The target is RNA 2',3'-cyclic phosphodiesterase from Neptunomonas.

Target sequence: MRLFVAIDIPDNIQQEISRLYCKFHGVTWSPPERLHITLAFLGEVKTSQLSAVDNLLRSITFQPFQLSCDHFGSFNSGDIWLGVTPEEQLVALHQQLRKQLDKLGLGYEGRPFKPHITLAYTAKNEESLVLRLLESRRHFDNLNFEVDTLI

Starting minibinder sequence: MSASVTIRVPGGSLTVYAEGFDGLRAIALLMLRSVARQHPSLRREARRYAREVRRLARRRTRRARRRLFRYVLRIRRRFRRRLFRVRLFRSR

Predicted starting complex, target first:
């Protein structure tokens, strides 16, 4: 079974992001309630490995920290995203997870970690058009929130 | 179809996302482990639900997927006060 670990986006930030959305041909928007920052892919996890995964997740520690959502970008795959800064604590969480996943033989990745919030998918080579659309609809300079323990 | 469960860790919370039928099974089992760890008095009941989740997940038909989805909703409802956050998303 394919699993990944992420940080959820607070409801108020989801609402602010959703104000960017509009019907546009060839663009599939990520539902606001699914918005997240992926920290690590676990890959194919067997049912027998679920207790080890649960123990790994409970071993992760961090202090609360602030993030700013401050720029749009894209990947060549057609992913349109909102960038987050500073990246350091997200990189540290990713590395913490990777260390434990490597011990379990899980979660192999072939590309550098780039923290982001995926907003939409579009056809290849249409990314620049969608980025211009997003900039024209932008109602904020930065969206800020705390990554923390609780509610 | 997809699902997620949010668990508490020192200093914060982390969410596990899972795709598809096997992912729904994984999320259900993680939910029940959280209940059993945090509430020892519910451990036997949580294990009973876990056995049924495994049984329902043996078949891969469209009807079996719907039965598992409904059963996971039942688990979420039964333990809603003992779970931090569980979300279920239907694929369309």
């Amino acid at each position: 079974m394919r699993l990944f670990v992420a940080i959820d986006i607070p409801d108020n930030i989801q609402q602010e992001i959703s104000r960017l959305y509009c019907k546009f041909h060839g663009v599939t928007w990520s539902p606001p309630e699914r918005l997240h920052i992926t920290l690590a892919f676990l890959g194919e996890v067997k049912t027998s490995q679920l207790s080890a995964v649960d123990n790994l997740l409970r071993s992760i520690t961090f202090q609360p920290f602030q993030l700013s959502c401050d720029h749009f970008g894209s990947f060549n795959s057609g992913d349109i995203w909102l960038g987050v800064t500073p990246e350091e604590q997200l990189v540290a969480l990713h590395q913490q997870l990777r260390k434990q996943l490597d011990k379990l033989g899980l979660g192999y990745e072939g590309r550098p970690f780039k923290p982001h919030i995926t907003l939409a998918y579009t056809a290849k080579n249409e990314e620049s058009l969608v980025l211009r659309l997003l900039e024209s609809r932008r109602h904020f300079d930065n969206l800020n929130f705390e990554v923390d323990t609780l509610i | 179809m997809s699902a997620s469960v949010t668990i508490r860790v020192p200093g914060g919370s982390l969410t596990v996302y899972a795709e598809g039928f096997d992912g729904l099974r994984a999320i259900a089992l993680l939910m029940l482990r959280s209940v059993a760890r945090q509430h020892p008095s519910l451990r036997r009941e949580a294990r009973r639900y876990a056995r049924e989740v495994r049984r329902l997940a043996r078949r891969r038909t469209r009807r079996a997927r719907r039965r598992l989805f409904r059963y996971v909703l039942r688990i979420r409802r039964r333990f809603r006060r003992r779970l931090f956050r569980v979300r279920l998303f239907r694929s369309r």

All structures and binding effects here are model predictions, and experiments might show something different.

## Mutant 1: I7A

I7A scores below the starting design, which remains the template, the best design so far and the basis of the next mutant. In the binder's first strand, I7 only grazes target L57 and R58, yet with alanine the binder cannot be placed with confidence. The larger hydrophobic side chain may help support the strand.

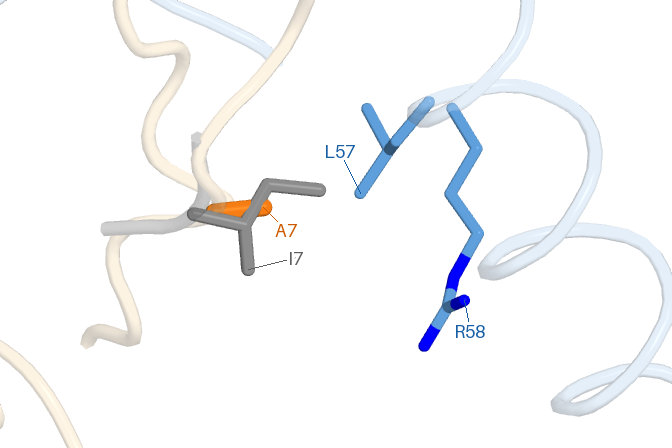
I7A near target L57 and R58, with the old side chain gray, the new one orange and target residues blue. These views use one predicted model apiece and draw its polar contacts as dashes; only those that persist from model to model count as bonds in the text.

## Mutant 2: R8Y and A18D

Together, R8Y and A18D score far below the template. Binder R8, in the first strand, lightly touches target R58, L150 and I151, while A18, in the second, brushes target R2 and L3. The mutant has no reliable pose. A carboxylate beside the target's hydrophobic L3 could be costly, but the tyrosine may also contribute.

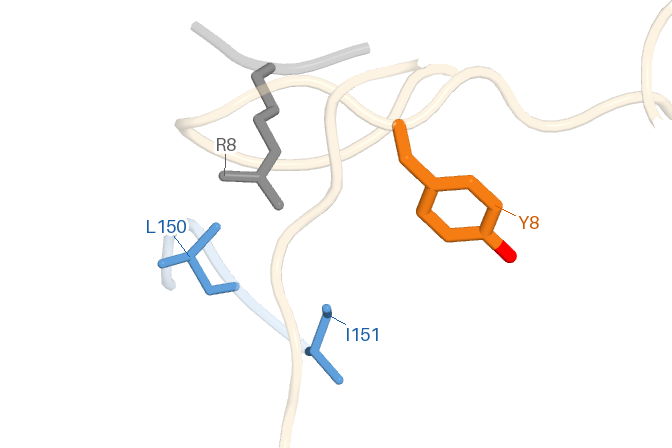
R8Y near target L150 and I151, with the mutant laid onto the template's pose.

## Mutant 3: R37Y and R87D

The mutant carrying R37Y and R87D scores below the template. From the binder's first helix, R37 forms a salt bridge with target D54 and a hydrogen bond with N55. From its third strand, R87 pairs with target D8 and bonds to the backbone of E33. Both changes remove a positive charge facing an aspartate, which may explain why the binder's placement becomes uncertain.

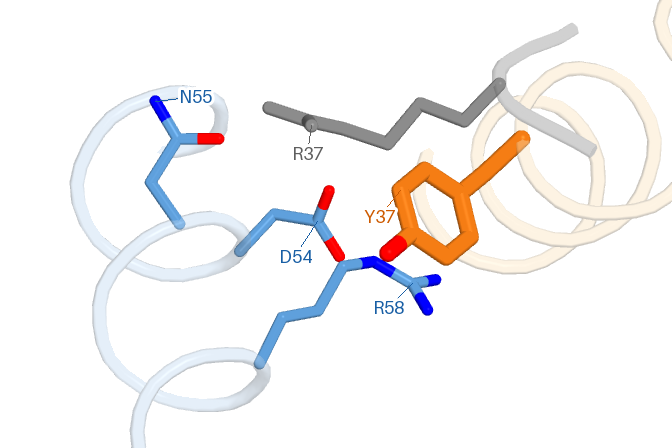
R37Y with target D54, N55 and R58.

## Mutant 4: F89E

F89E scores level with the template and is not kept. The phenylalanine, in the binder's third strand, rests against target E33 and R34. Glutamate forms a salt bridge with that arginine but also brings its negative charge close to target E33, so the gain and the cost plausibly cancel.

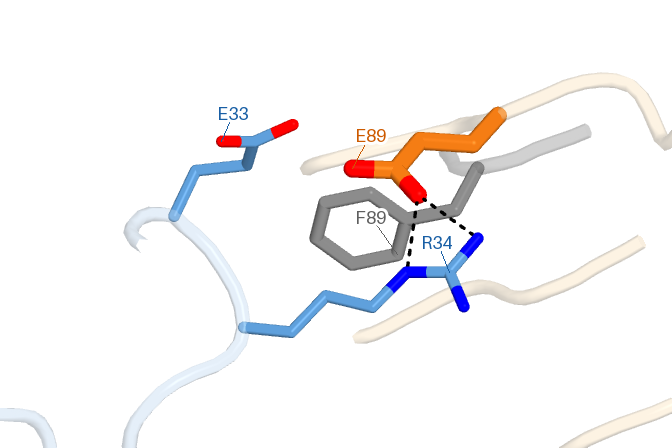
F89E beside target E33 and R34.

## Mutant 5: G11N

With G11N, the design scores about the same, and the template stands. This binder loop glycine skims target F62, Q63, P64, D148 and T149. Asparagine stays loosely in touch with most of them, but its amide finds no hydrogen-bond partner on the target.

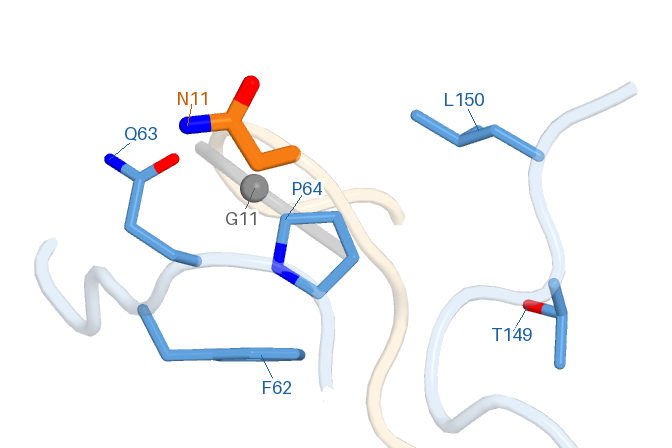
G11N among target F62, Q63, P64, T149 and L150.

## Mutant 6: P10A and S13D

P10A with S13D scores on a par with the template, so neither is retained. In the binder loop, alanine preserves proline's packing against target T61 and its backbone hydrogen bond with F62. In the second strand, aspartate touches target F62, D148 and T149 as faintly as serine does. Binder I7 and S34 gain contacts with target R58, without evident benefit.

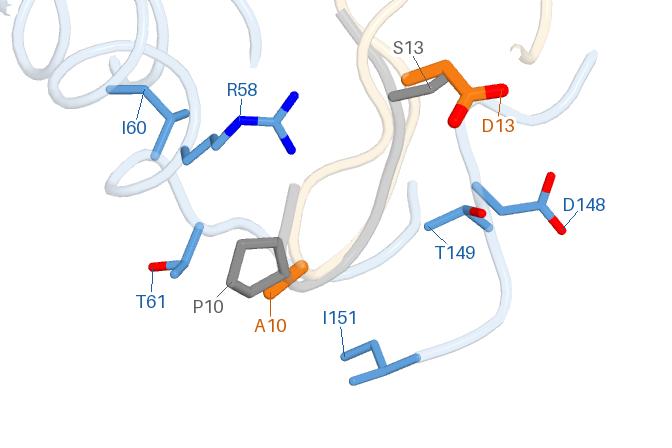
P10A and S13D with target R58, I60, T61, D148, T149 and I151.

## Mutant 7: R8E and V16A

Combining R8E and V16A gives a mutant that scores below the template. Binder V16, in the second strand, sits against target L3, a hydrophobic contact that alanine is probably too short to maintain. R8E also reverses a charge at the fringe of the interface. No dependable pose emerges, and the two effects cannot be separated.

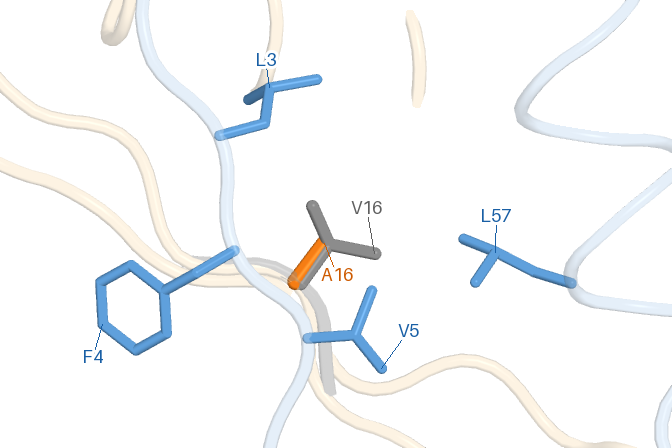
V16A near target L3, F4, V5 and L57.

## Mutant 8: S2D, A18V and R25M

S2D, A18V and R25M together score much like the template and are set aside. The new aspartate forms a salt bridge with target R34, and valine fits against target M1 and L3. In the first helix, methionine replaces arginine's hydrogen bond to target T47 with packing. Added contacts evidently need not improve predicted binding.

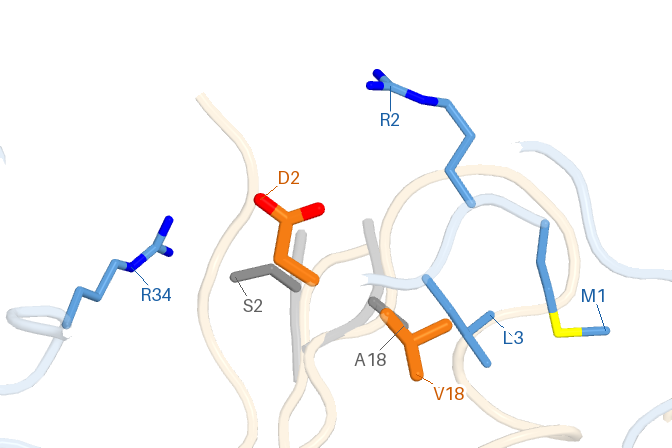
A18V and S2D with target M1, R2, L3 and R34.

## Mutant 9: H39Y

H39Y scores about even with the template, which stays in place. Neither histidine nor tyrosine makes lasting contact with the target from this binder loop. Elsewhere, binder V9 settles against target F62, with no apparent effect on the outcome.

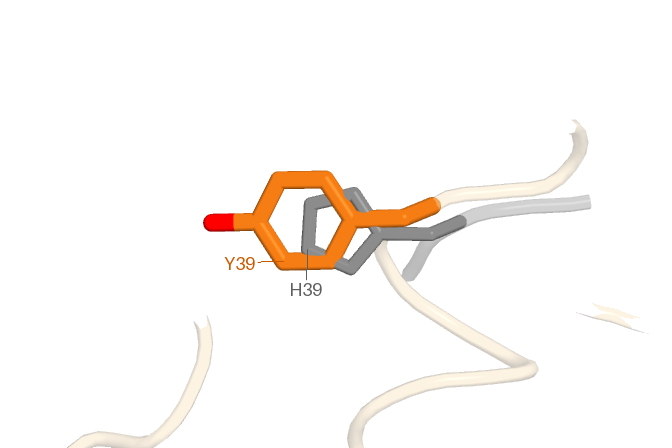
H39Y, with no target residue near enough to draw.

## Mutant 10: R8Y and V9A

R8Y paired with V9A scores below the template. In the binder's first strand, V9 lies loosely against target L57, R58, I60 and F62, a largely hydrophobic patch. The mutant's pose is uncertain. Both mutants containing R8Y have lost ground, which casts suspicion on the tyrosine, although each carries another change.

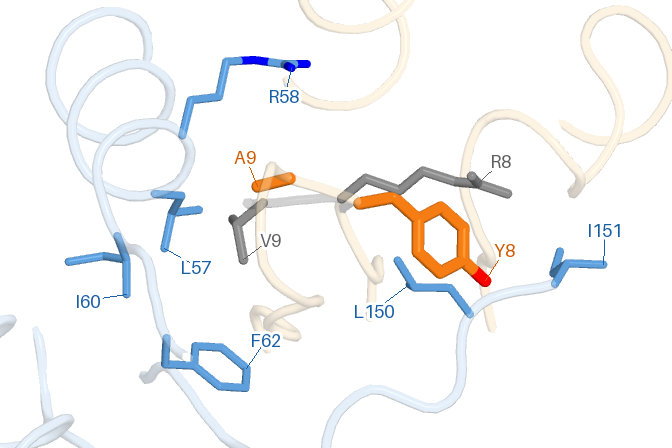
R8Y and V9A with target L57, R58, I60, F62, L150 and I151.

## Mutant 11: R25L

R25L scores above the template and takes its place. Arginine at this position in the binder's first helix hydrogen-bonds to target T47, whereas leucine hardly reaches it. The gain belongs to this single change, but the contacts do not explain it. Leucine may suit the helix or spare the cost of partly burying a charge.

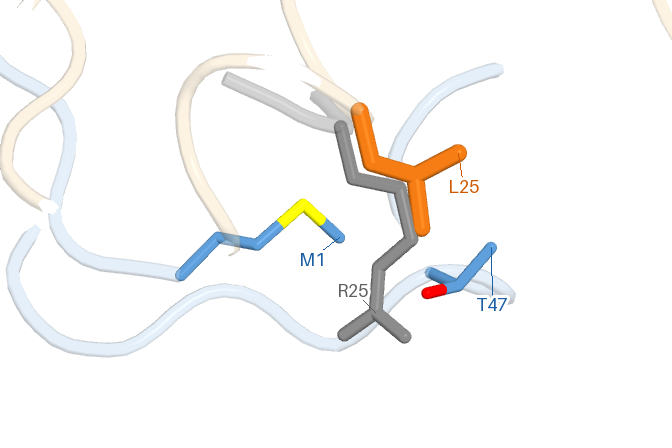
R25L beside target M1 and T47.

## Mutant 12: G11N, R76E and S91R

With G11N, R76E and S91R added, the design scores below the new template. Asparagine keeps glycine's faint contacts around target F62, while binder positions 76, in the third helix, and 91, in the tail, have no steady target partner before or after. Backbone hydrogen bonds from binder P10 to target F62 and from binder E19 to target R2 disappear, though that need not be the cause. Since G11N alone is neutral on the earlier template, the charge changes may be acting indirectly.

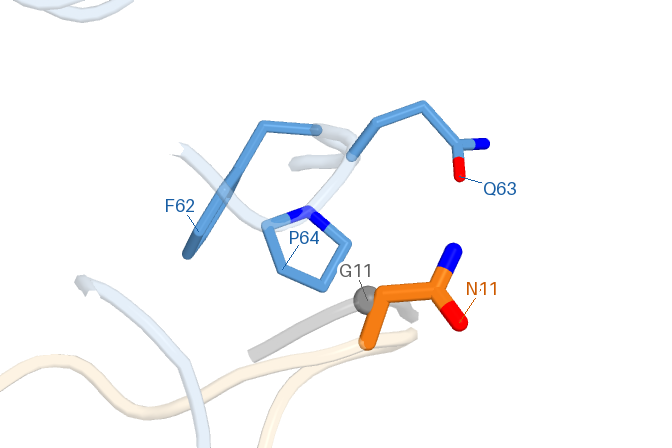
G11N near target F62, Q63 and P64.

## Mutant 13: G11Y and R92D

The combination of G11Y and R92D scores far below the template. Whereas the glycine lies near target F62, tyrosine packs against target D54, L57 and R58 and hydrogen-bonds to D54. Binder P10 loses its backbone bond to the target, and binder position 92 has no stable contact either way. The bulky ring may force a less favorable arrangement, though its effect is not isolated.

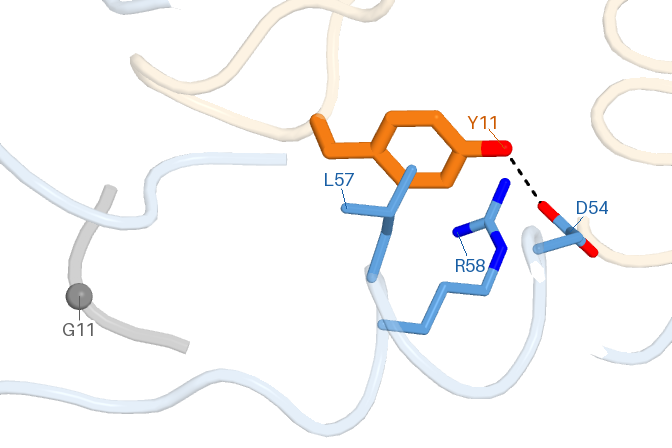
G11Y with target D54, L57 and R58, with the old binder laid onto the new pose.

## Mutant 14: R8P, V9T and A18G

R8P, V9T and A18G together score far above the template, and all three are carried forward with R25L. Proline packs against target R58, which the arginine only brushes. Threonine loosens valine's contact with target F62, and glycine stays lightly in touch with target R2 and L3.

In the binder's first helix, A26 gains packing with target L3, L30 with target L50, and S34 forms a hydrogen bond to target R58. The backbone bonds of binder P10 and E19 are lost here too, so they appear dispensable. Removing a positive charge near target R58 may help the helix seat better, but no single change can be credited.

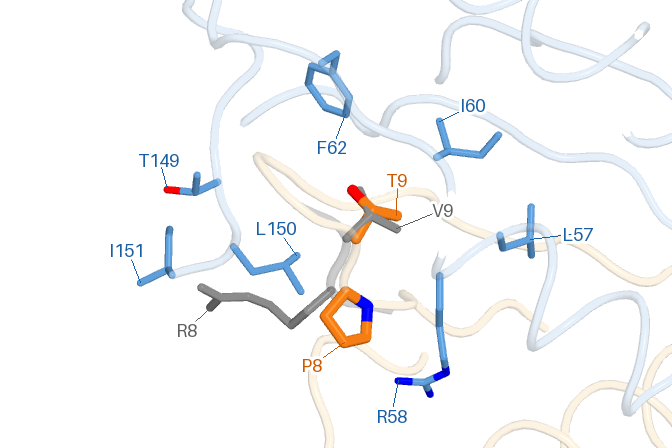
V9T and R8P with target L57, R58, I60, F62, T149, L150 and I151.

## Mutant 15: P8R, G12A and R37L

The mutant with P8R, G12A and R37L scores below the template. The restored binder R8 leans on target I151 instead of R58, and A12, in the second strand, meets target F62. Leucine at binder position 37 gives up the salt bridge to target D54 and the hydrogen bond to N55. That loss is a plausible cause, consistent with mutant 3, though removing the proline may matter too.

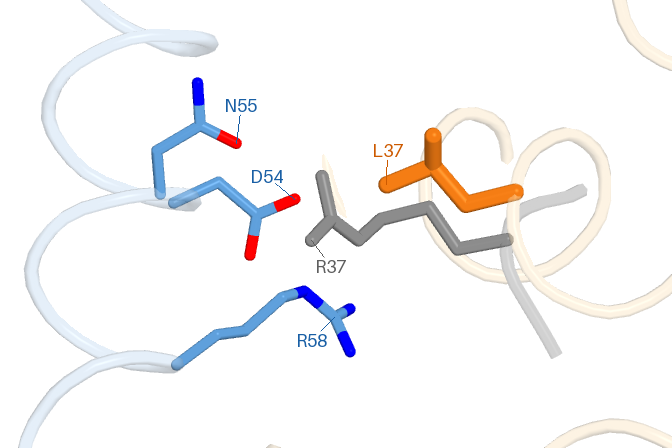
R37L with target D54, N55 and R58.

## Mutant 16: T15A and R90P

T15A with R90P scores above the template, and both changes are kept. In the binder's second strand, alanine retains the backbone hydrogen bond with target A6 but gives up threonine's hydrogen bond and packing with target D8. Binder position 90 has no lasting target contact as either residue. The contacts leave the gain unexplained, although proline might stiffen the tail.

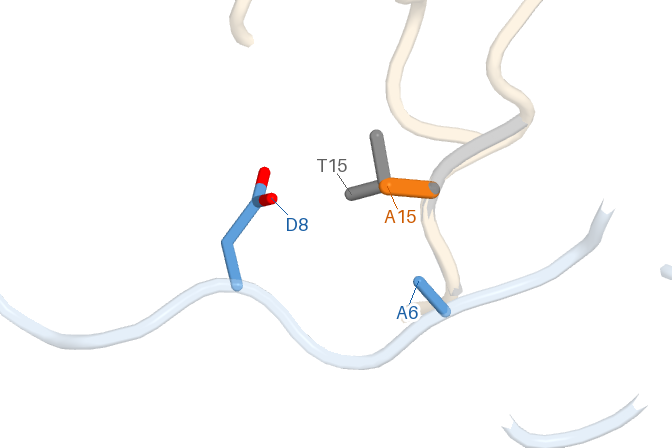
T15A beside target A6 and D8.

## Mutant 17: A15T, S34R and F84P

Made together, A15T, S34R and F84P score far below the template. Threonine recovers its contacts with target D8. Arginine at binder position 34 forms a salt bridge with target D54, but replaces serine's hydrogen bond to target R58 with a close approach of like charges. Binder I7 and P8 lose their packing on that same arginine, and binder A26 comes away from target L50.

Repulsion and crowding around target R58 could account for this. Proline might also distort the binder loop at position 84, which has no steady target contact in either design.

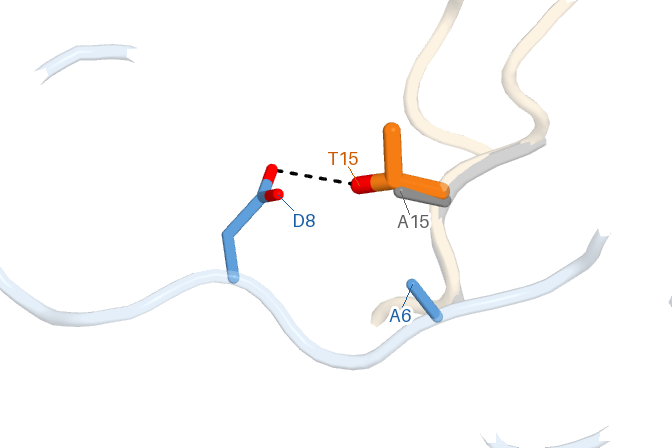
A15T with target A6 and D8.

## Mutant 18: A15T

On its own, A15T scores about the same as the template, so alanine stays. Threonine again hydrogen-bonds to target D8 and keeps the backbone bond with target A6, while binder P8 loses its packing on target R58. This neutral reversal suggests that the drop in mutant 17 comes from S34R, F84P or both, and that R90P contributes to the gain in mutant 16.

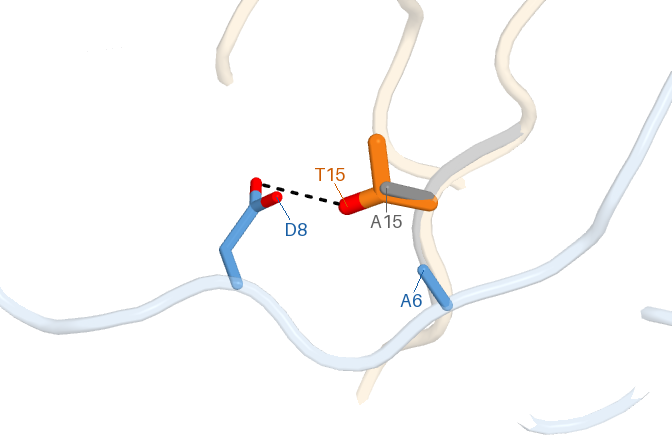
A15T next to target A6 and D8.

## What the target wants

The best design is mutant 16, which carries R8P, V9T, T15A, A18G, R25L and R90P. It scores far above the starting design, and its interface is predicted with confidence.

Final sequence: MSASVTIPTPGGSLAVYGEGFDGLLAIALLMLRSVARQHPSLRREARRYAREVRRLARRRTRRARRRLFRYVLRIRRRFRRRLFRVRLFPSR

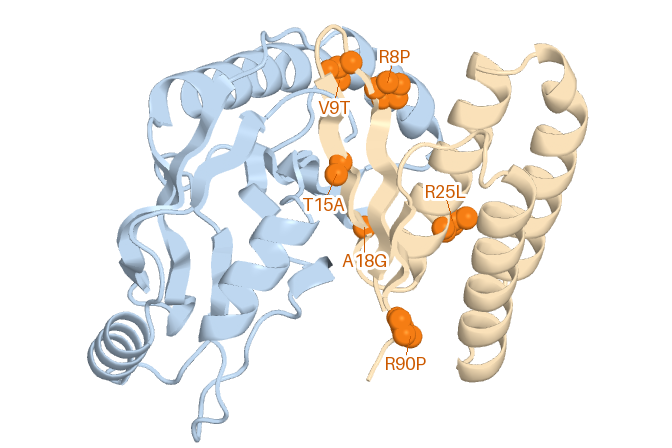
The whole final complex, with the target pale blue, the binder pale orange and side chains that differ from the start as orange spheres.

The predictions favor a binder strand that pairs with the target's first strand, through backbone bonds from binder A15 and Y17 to target A6 and F4. Alanine and threonine both serve at position 15. Hydrophobic side chains flank this pairing: binder L14 meets target V5 and I60, binder V16 meets target L3, and the ring of Y17 lies against target F4, A6 and H36. From the binder's first helix, nonpolar A26, L29 and L30 cover target L50, and leucine is preferred to arginine at position 25.

Around this core, the favored design offers arginines to the target's aspartates, with binder R33 and R37 at target D54, binder R87 at target D8 and D11, and binder R85 also at D11. Target R58 appears to suit neutral partners, such as binder I7 and P8 for packing and S34 for a hydrogen bond.

The predictions argue against shrinking binder I7. Less certainly, because the changes come in combinations, they disfavor trimming V16, replacing R37 or R87, and placing tyrosine at binder position 8 or 11, aspartate at 18 or arginine at 34. A new salt bridge appears to offer little when it also brings like charges together.